Fitting a nanobody to the C-terminal domain of an AMP-binding enzyme

A surface rich in charged and polar groups is already well served by water. A binder has to replace the hydrogen bonds it displaces and cover the available nonpolar patches without crowding them. That is the problem posed by our target, an AMP-binding enzyme C-terminal domain-containing protein from Pseudomonadota.

The target sequence: MIISGGYNVYPKEVEDILNELNQIDETAVFGIPDNDLGERVAAAIVMVKNEQFNQVEIETFVNNKLARYKQPRRYVVLDSLPRNTMGKVQKNELRSKFSRP

The starting nanobody: QVQLQESGGGLVQAGGSLRLSCAASGSKVSAYINGWYRQAPGKQRELLASISNTDITDYADSVKDRFTISRDNAKNTVYLQINSLKPEDTAVYYCNSQRESRRRGLLNYWGQGTQVTVSS

Here is the predicted structure of the unmutated complex.
């Protein structure tokens, strides 16, 4: 659970919306520190092979489906999501890498 | 299309050591969970060690004090250092690469294996 501006944001709800896009292979939604919100919503995206990342296109889709406070305010494109040996996504590593003031 | 090729097996005396190599082509090992397995004649294939795409490792209890998995991303190669070898370690050793893909399901690739024979 992410707390952004006093609102609860559940990563799975945001991930499920992003995963409706056929050009996206994998998603991980996580919170990063934000001076104004406490946390802001971030999304790590792995594109399907040979698909180009287009942030405006993704944001337009998300804006039609999610309330503004749930929408990712940062997108990062990765070759793969960090996982443990059981295949579980390691969101703590994503927070550590992308949590810059 | 990932292809995996093991090497470094052979005949070794008990107490000895070998370093097994798994060279990958067609994709980066850093995008996969990589593992080493072995299969002795008449037995089920068993997982020995795995390494995640972020260098988290896990070992079977039977080998955790003697075996070490590692990855060299520049050489696109996964290694298994096998120390203090015993006759019961005699088996074919296989490397494996796995990745979950939303569109393609579980991507699961195996090498052909390399024989390790430990003599007393």
């Amino acid at each position: 659970m992410i707390i952004s501006g006093g609102y609860n944001v559940y990563p799975k709800e945001v991930e499920d919306i992003l995963n409706e896009l056929n050009q996206i292979d994998e998603t991980a939604v996580f919170g990063i520190p934000d001076n104004d919100l406490g946390e802001r919503v971030a999304a790590a995206i792995v594109m399907v092979k040979n698909e180009q990342f287009n942030q405006v296109e993704i944001e337009t889709f998300v804006n039609n489906k999610l309330a503004r406070y749930k929408q990712p305010r940062r997108y990062v494109v990765l070759d793969s999501l960090p996982r443990n040996t059981m295949g579980k996504v390691q969101k703590n590593e994503l927070r550590s890498k992308f949590s810059r003031p | 299309q990932v292809q995996l090729q093991e090497s470094g097996g052979g005949l070794v005396q008990a107490g000895g050591s070998l370093r097994l190599s798994c060279a990958a082509s067609g994709s980066k090992v850093s995008a996969y969970i990589n593992g080493w397995y072995r299969q002795a004649p008449g037995k089920q294939r068993e997982l020995l060690a795995s390494i995640s795409n972020t260098d988290i490792t896990d070992y079977a209890d039977s080998v955790k004090d003697r075996f070490t998995i590692s990855r060299d991303n520049a050489k696109n190669t996964v290694y298994l250092q096998i120390n203090s070898l015993k006759p019961e370690d005699t088996a074919v050793y296989y490397c494996n690469s796995q990745r979950e893909s939303r569109r393609r399901g579980l991507l699961n690739y195996w090498g052909q294996g390399t024989q390790v024979t430990v003599s007393s």

All structures and binding outcomes here are computed, and no experiment stands behind them. Residues are numbered sequentially along each chain, not by an antibody scheme. Each step mutates the template, meaning the best nanobody so far, and only improvements are carried forward. At the outset, the nanobody has no reliably predicted position on the target.

Step 1. Problem: Does mutating isoleucine 33 to glutamate, in CDR1, help or harm binding? Solution: It harms predicted binding. The mutation swaps a hydrocarbon side chain for a negative charge, but neither version docks convincingly, so there are no contacts to explain the loss.

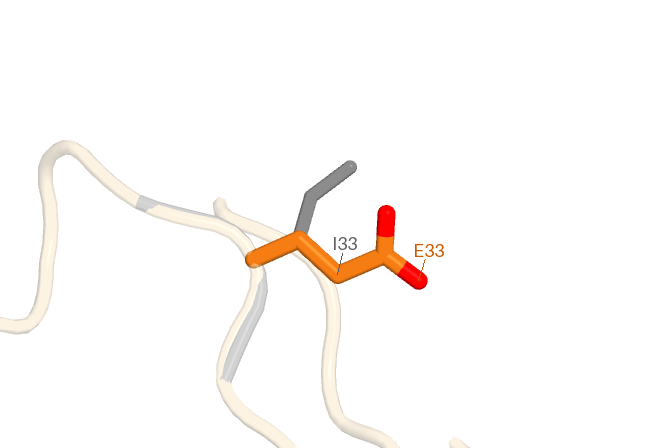
Isoleucine 33 to glutamate, with the old side chain gray and the new one orange; target residues, blue in these close-ups, are too distant to appear here. Here and below, any dashes link polar atoms that lie close in one sampled model; a bond that most other predictions lack is treated as absent in the text.

Step 2. Problem: How would you characterise the effect of isoleucine 56 to histidine, in CDR2? Solution: Predicted binding improves, and this becomes the template. The nanobody now settles into a credible pose, with His56 just grazing target Thr85. A polar ring may suit this spot better than a branched hydrocarbon, though so faint a contact explains little.

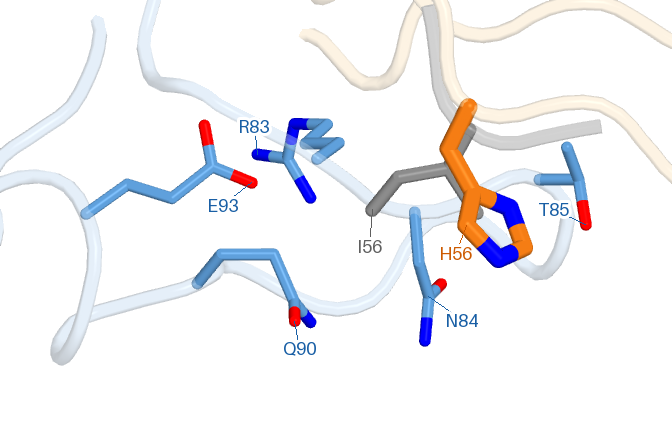
Isoleucine 56 to histidine, with target Arg83, Asn84, Thr85, Gln90 and Glu93.

Step 3. Problem: Could arginine 102 to leucine plus arginine 103 to serine, both in CDR3, change the strength of the interaction? Solution: Yes, they likely weaken it greatly. In the template, Arg102 rests against target Asn19 and bonds through its backbone to Asp25. Arg103 hydrogen-bonds to the backbone of target Asn19 and Leu21 and lies against Asn22. The mutant has no dependable pose, perhaps because neither replacement has arginine's reach or hydrogen-bond donors.

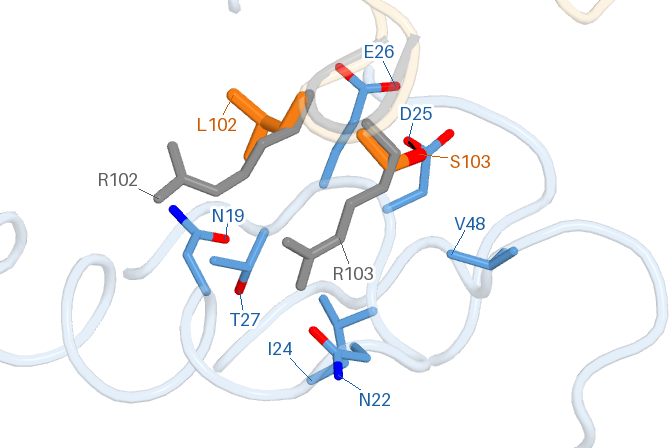
Arginine 102 to leucine and arginine 103 to serine, near target Asn19, Asn22 and Asp25.

Step 4. Problem: Is there any binding benefit from threonine 54 to leucine, in CDR2, with glutamate 100 to glycine, in CDR3? Solution: Yes, a large predicted benefit, and both enter the template. Thr54 touches target Pro82 and hydrogen-bonds to Glu93, whereas Leu54 packs against both. Position 100 only skims the target either way, though glycine removes an acid near target Glu26. The pose shifts: binder Ser52 leaves the target's Arg83 to Thr85 stretch, while binder Ala31, Ile33 and Leu47 gain contacts with target Ser80, Asn84 and Thr85, respectively. This step alone cannot divide the credit.

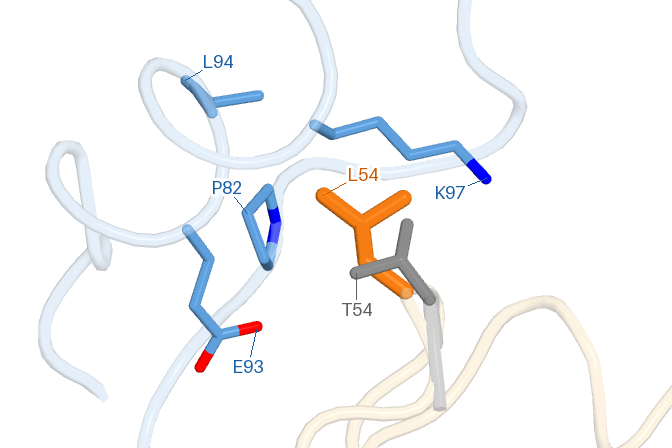
Threonine 54 to leucine, with target Pro82, Glu93, Leu94 and Lys97.

Step 5. Problem: What do leucine 54 to isoleucine and glycine 100 to alanine do to binding? Solution: They are predicted to impair it. Ile54 keeps target Pro82 and Glu93 and adds Arg83 and Gln90, while Ala100 stays as marginal as the glycine. However, the pose moves, giving up the new contacts of binder Ala31, Ile33 and Leu47. Isoleucine's branch near the backbone may seat the loop differently, but the alanine could also contribute.

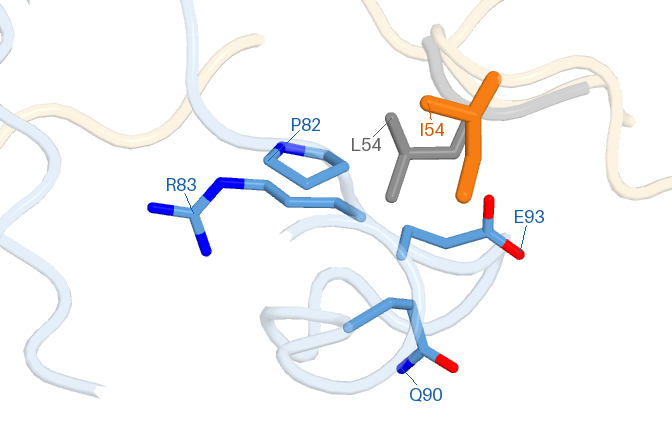
Leucine 54 to isoleucine, with target Pro82, Arg83, Gln90 and Glu93.

Step 6. Problem: In which direction does leucine 54 to threonine, alone, push binding? Solution: Sharply downward, in the prediction. The hydrogen bond to target Glu93 returns, but so does the earlier arrangement, with binder Ser52 on the target loop and Ala31, Ile33 and Leu47 losing their contacts. Since Gly100 stays, this isolates the value of Leu54. Its nonpolar packing seems to be worth more than threonine's hydrogen bond.

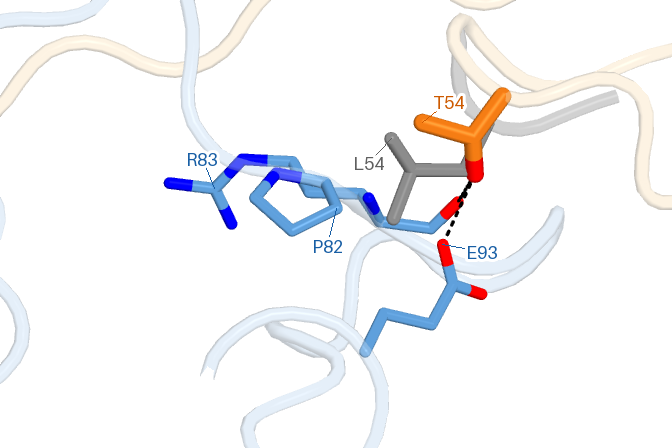
Leucine 54 to threonine, with target Pro82, Arg83 and Glu93.

Step 7. Problem: Do serine 52 to arginine, arginine 102 to leucine and leucine 106 to proline help or harm? Solution: They harm predicted binding severely, leaving no trustworthy pose. In the template, CDR2's Ser52 hydrogen-bonds to target Glu93, Arg102 bonds to the backbone of target Asn19, Ile24 and Asp25, and CDR3's Leu106 covers target Gly87. Leucine's side chain cannot make Arg102's bonds, and proline constrains a loop, but no single mutation can be blamed.

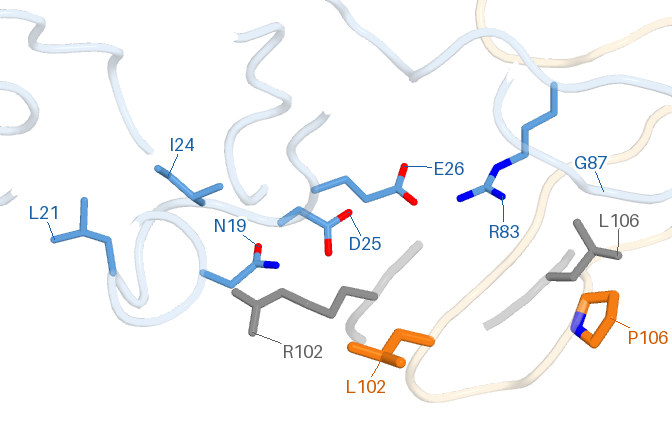
Arginine 102 to leucine and leucine 106 to proline, near target Asn19, Ile24, Asp25 and Gly87.

Step 8. Problem: What is the binding outcome of isoleucine 33 to leucine, serine 50 to glutamine and serine 52 to arginine? Solution: Badly impaired binding is predicted. Leu33 keeps target Asn84 and Thr85, and Gln50, in CDR2, brushes Thr85 as the serine does. Arg52 replaces a hydrogen bond to target Glu93 with a salt bridge and packs against Pro82. Elsewhere, binder Leu47 and Gln98 lose target Thr85, and Arg103 loses its backbone bond to target Asp25. The added bulk may disturb more than the salt bridge repays.

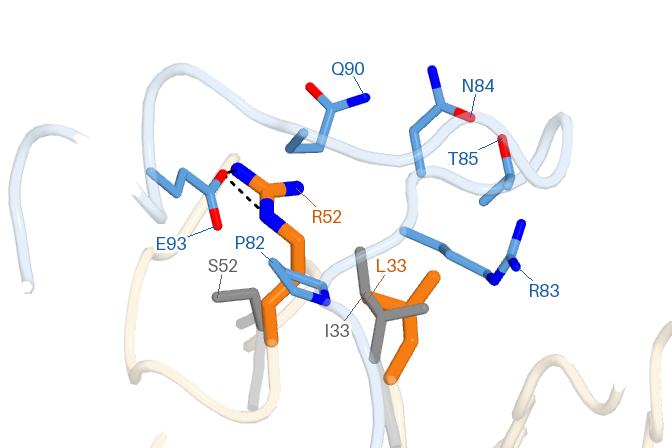
Isoleucine 33 to leucine and serine 52 to arginine, with target Pro82, Asn84, Thr85 and Glu93.

Step 9. Problem: Could alanine 31 to lysine, serine 52 to tyrosine and glycine 100 to glutamate alter the interaction's strength? Solution: Yes, they likely weaken it considerably. The nanobody docks differently, and CDR1's Lys31 finds no stable partner to replace Ala31's backbone bond to target Ser80. Tyr52 leaves target Glu93 for Tyr7, Leu37 and Tyr69, while Glu100 hydrogen-bonds to target Tyr69 and forms a salt bridge with Lys70. These plausible contacts apparently cannot make up for the abandoned ones.

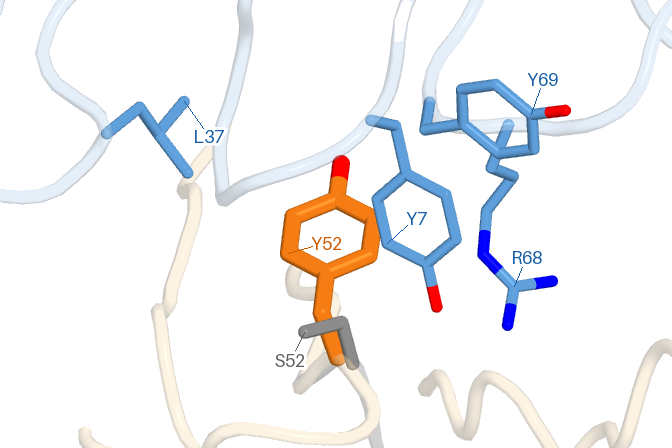
Serine 52 to tyrosine, with target Tyr7, Leu37, Arg68 and Tyr69.

Step 10. Problem: Does histidine 56 to isoleucine bring any binding benefit? Solution: None; it is a major predicted liability. Both side chains lie against target Glu93, so the contacts do not explain the gap. Still, the result agrees with step 2, suggesting that a flat, polar ring is the better neighbour for this acid.

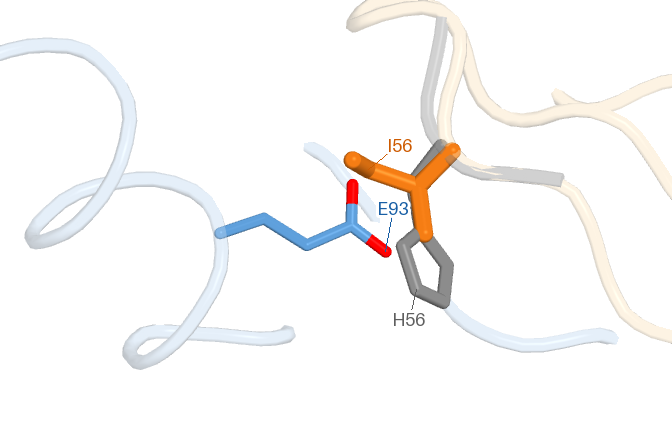
Histidine 56 to isoleucine, beside target Glu93.

Step 11. Problem: What does leucine 106 to threonine do to binding? Solution: It impairs modelled binding. Leu106 packs against target Gly87, whereas Thr106 holds no lasting contact. Glycine leaves its backbone open to a neighbour, and threonine is probably too short to cover it.

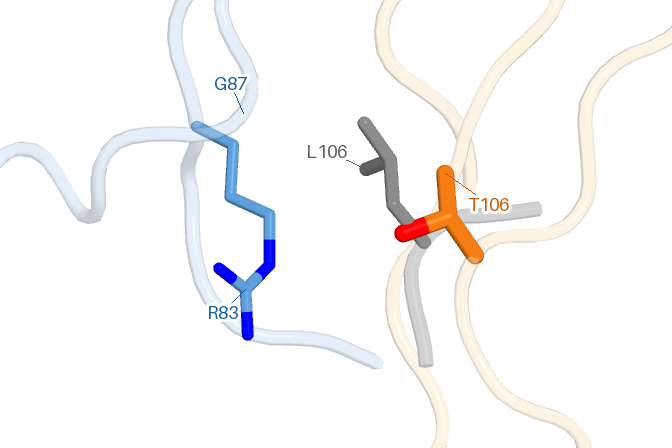
Leucine 106 to threonine, with target Arg83 and Gly87.

Step 12. Problem: Which way does asparagine 53 to tyrosine, in CDR2, push binding? Solution: Steeply downward, by prediction. Asn53 hydrogen-bonds to both the side chain and backbone of target Ser80 and rests on Pro82. With tyrosine, no convincing pose remains, perhaps because the large ring cannot fit so close to the target loop.

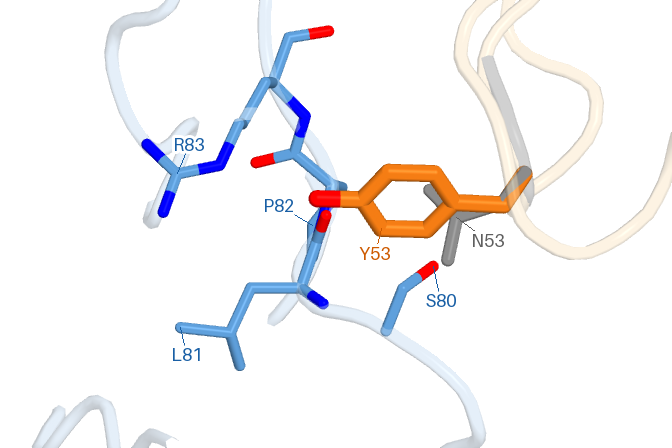
Asparagine 53 to tyrosine, with target Ser80, Leu81, Pro82 and Arg83.

Step 13. Problem: Do leucine 54 to phenylalanine and serine 101 to arginine help or harm? Solution: They do great harm to predicted binding. The template has Leu54 against target Pro82 and Glu93, and CDR3's Ser101 hydrogen-bonded to target Asp25, but the mutant cannot be placed reliably. Both replacements are larger, so either might crowd its site, even though arginine's charge complements aspartate.

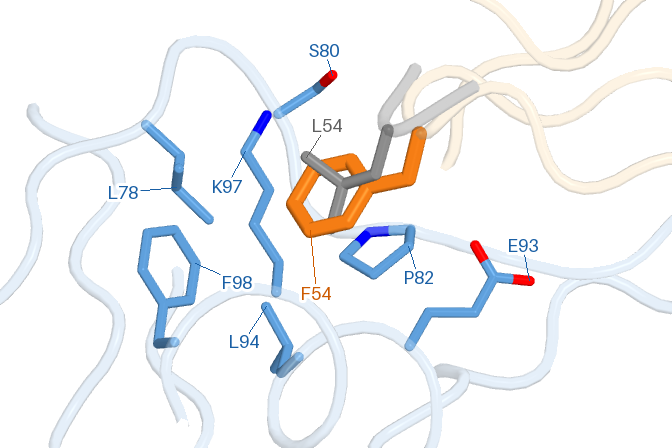
Leucine 54 to phenylalanine, among target Pro82, Glu93, Leu94, Lys97 and Phe98.

Step 14. Problem: How would you describe the outcome of serine 52 to aspartate? Solution: Predicted binding is strongly impaired. Serine's hydrogen bond to target Glu93 gives way to two negative charges side by side, and binder Gln98 loses its bond to the backbone of target Thr85. Repulsion is the likely cause.

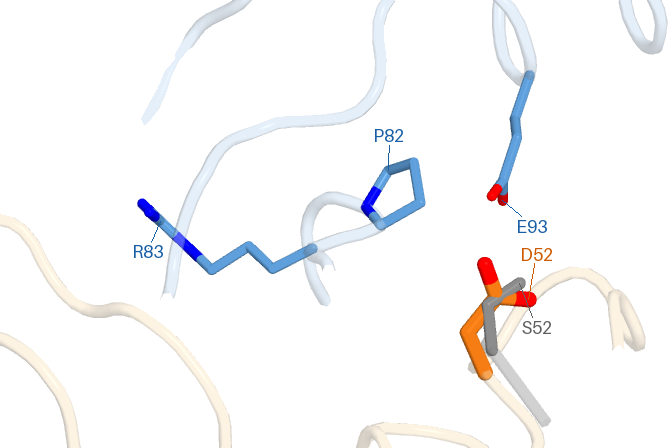
Serine 52 to aspartate, with target Pro82, Arg83 and Glu93.

Step 15. Problem: Could asparagine 53 to serine change the strength of the interaction? Solution: Yes, it should strengthen it, and the mutation joins the template. Ser53 gives up asparagine's hydrogen bonds to target Ser80 and only lightly touches Ser80, Leu81 and Pro82. Lost bonds do not explain a gain, but alongside the tyrosine result, this suggests that a small residue lets CDR2 settle more comfortably.

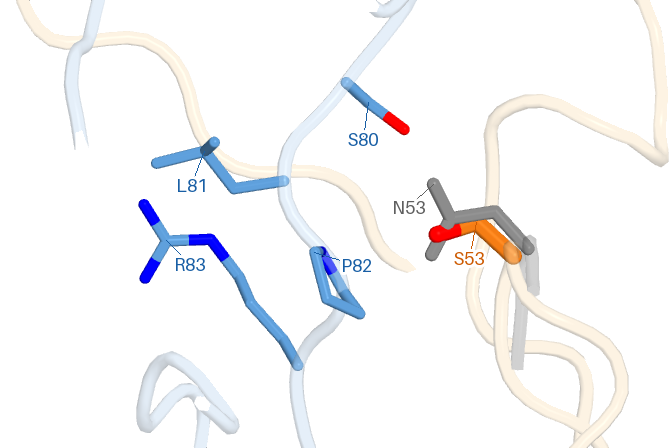
Asparagine 53 to serine, with target Ser80, Leu81, Pro82 and Arg83.

Step 16. Problem: Is there any benefit from leucine 54 to lysine with leucine 106 to isoleucine? Solution: None; the pair is a serious predicted liability, and the pose becomes unreliable. In the current template, Leu54 nestles among target Pro82, Glu93, Leu94 and Lys97, while Leu106 covers target Gly87. Lysine would bring a charge into a partly greasy niche, and isoleucine changes the shape offered to Gly87. Either could be responsible.

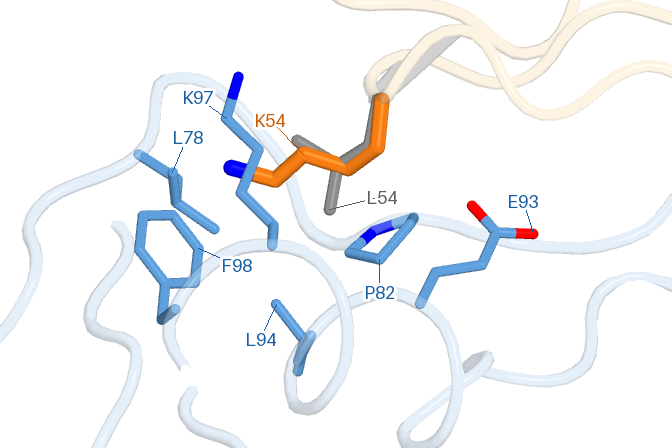
Leucine 54 to lysine, among target Pro82, Glu93, Leu94 and Lys97.

Step 17. Problem: What do isoleucine 33 to threonine, histidine 56 to tyrosine and arginine 103 to phenylalanine do to binding? Solution: They enhance predicted binding, and all three are kept. Ile33 packs along target Arg83, Asn84 and Thr85, whereas Thr33 concentrates on Arg83 and hydrogen-bonds to its backbone. Tyr56 retains target Glu93, adds Ser96 and bonds to the backbone of Lys97. Phe103 trades hydrogen bonds with target Asn22 and Asp25 for packing against Asp25 and Val48, and binder Arg102 gains a bond to the backbone of target Leu21. Each change looks sensible, but the credit belongs to the group.

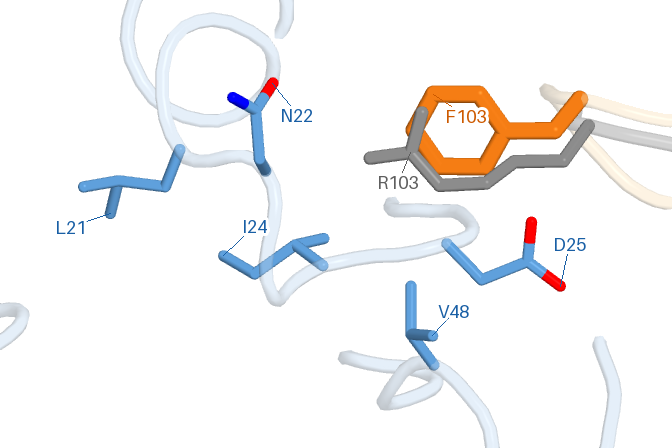
Arginine 103 to phenylalanine, with target Asn22, Asp25 and Val48.

That last template is the best design overall, with a confidently modelled interface and far better predicted binding than the start. It carries Thr33, Ser53, Leu54, Tyr56, Gly100 and Phe103.

The final sequence: QVQLQESGGGLVQAGGSLRLSCAASGSKVSAYTNGWYRQAPGKQRELLASISSLDYTDYADSVKDRFTISRDNAKNTVYLQINSLKPEDTAVYYCNSQRGSRFRGLLNYWGQGTQVTVSS

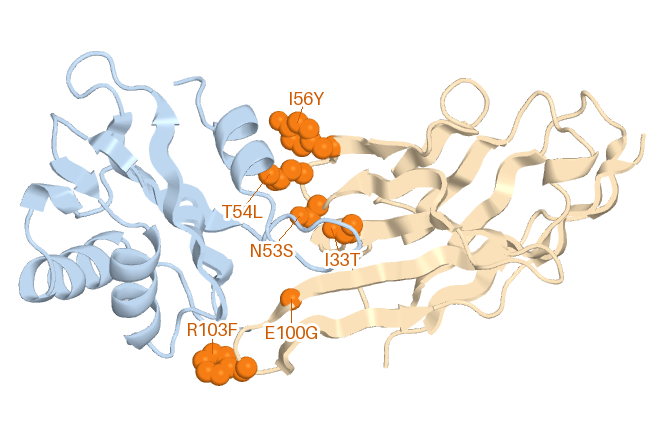
The final complex, with the target pale blue, the binder pale orange and the side chains that differ from the start as orange spheres.

So what does this target want? Where its Pro82 meets the helix bearing Glu93, Leu94 and Lys97, the predictions favor leucine at binder position 54. Around it they favor a small hydrogen-bond donor at 52, a small residue at 53 and a polar aromatic ring at 56.

Along the target loop from Asp79 to Gly87, the modelled interface relies on bonds to the backbone, made by binder Ala31, Thr33, Gln98 and Arg99. Binder Leu47, in the framework, and Leu106 add nonpolar cover over target Thr85 and Gly87. Near target Asn19 to Asp25, the favored arrangement has binder Ser101 bonding to Asp25, Arg102 donating hydrogen bonds to the backbone and Phe103 reaching target Val48, although none of these is tested alone.

The predictions argue against an acid at 52, a bulky ring at 53, isoleucine at 56 and threonine at 54 or 106. More tentatively, they discourage glutamate at 33, enlarging Ser52 or replacing Arg102. Above all, they favor side chains that fit the whole pose, even at the price of a local hydrogen bond or salt bridge.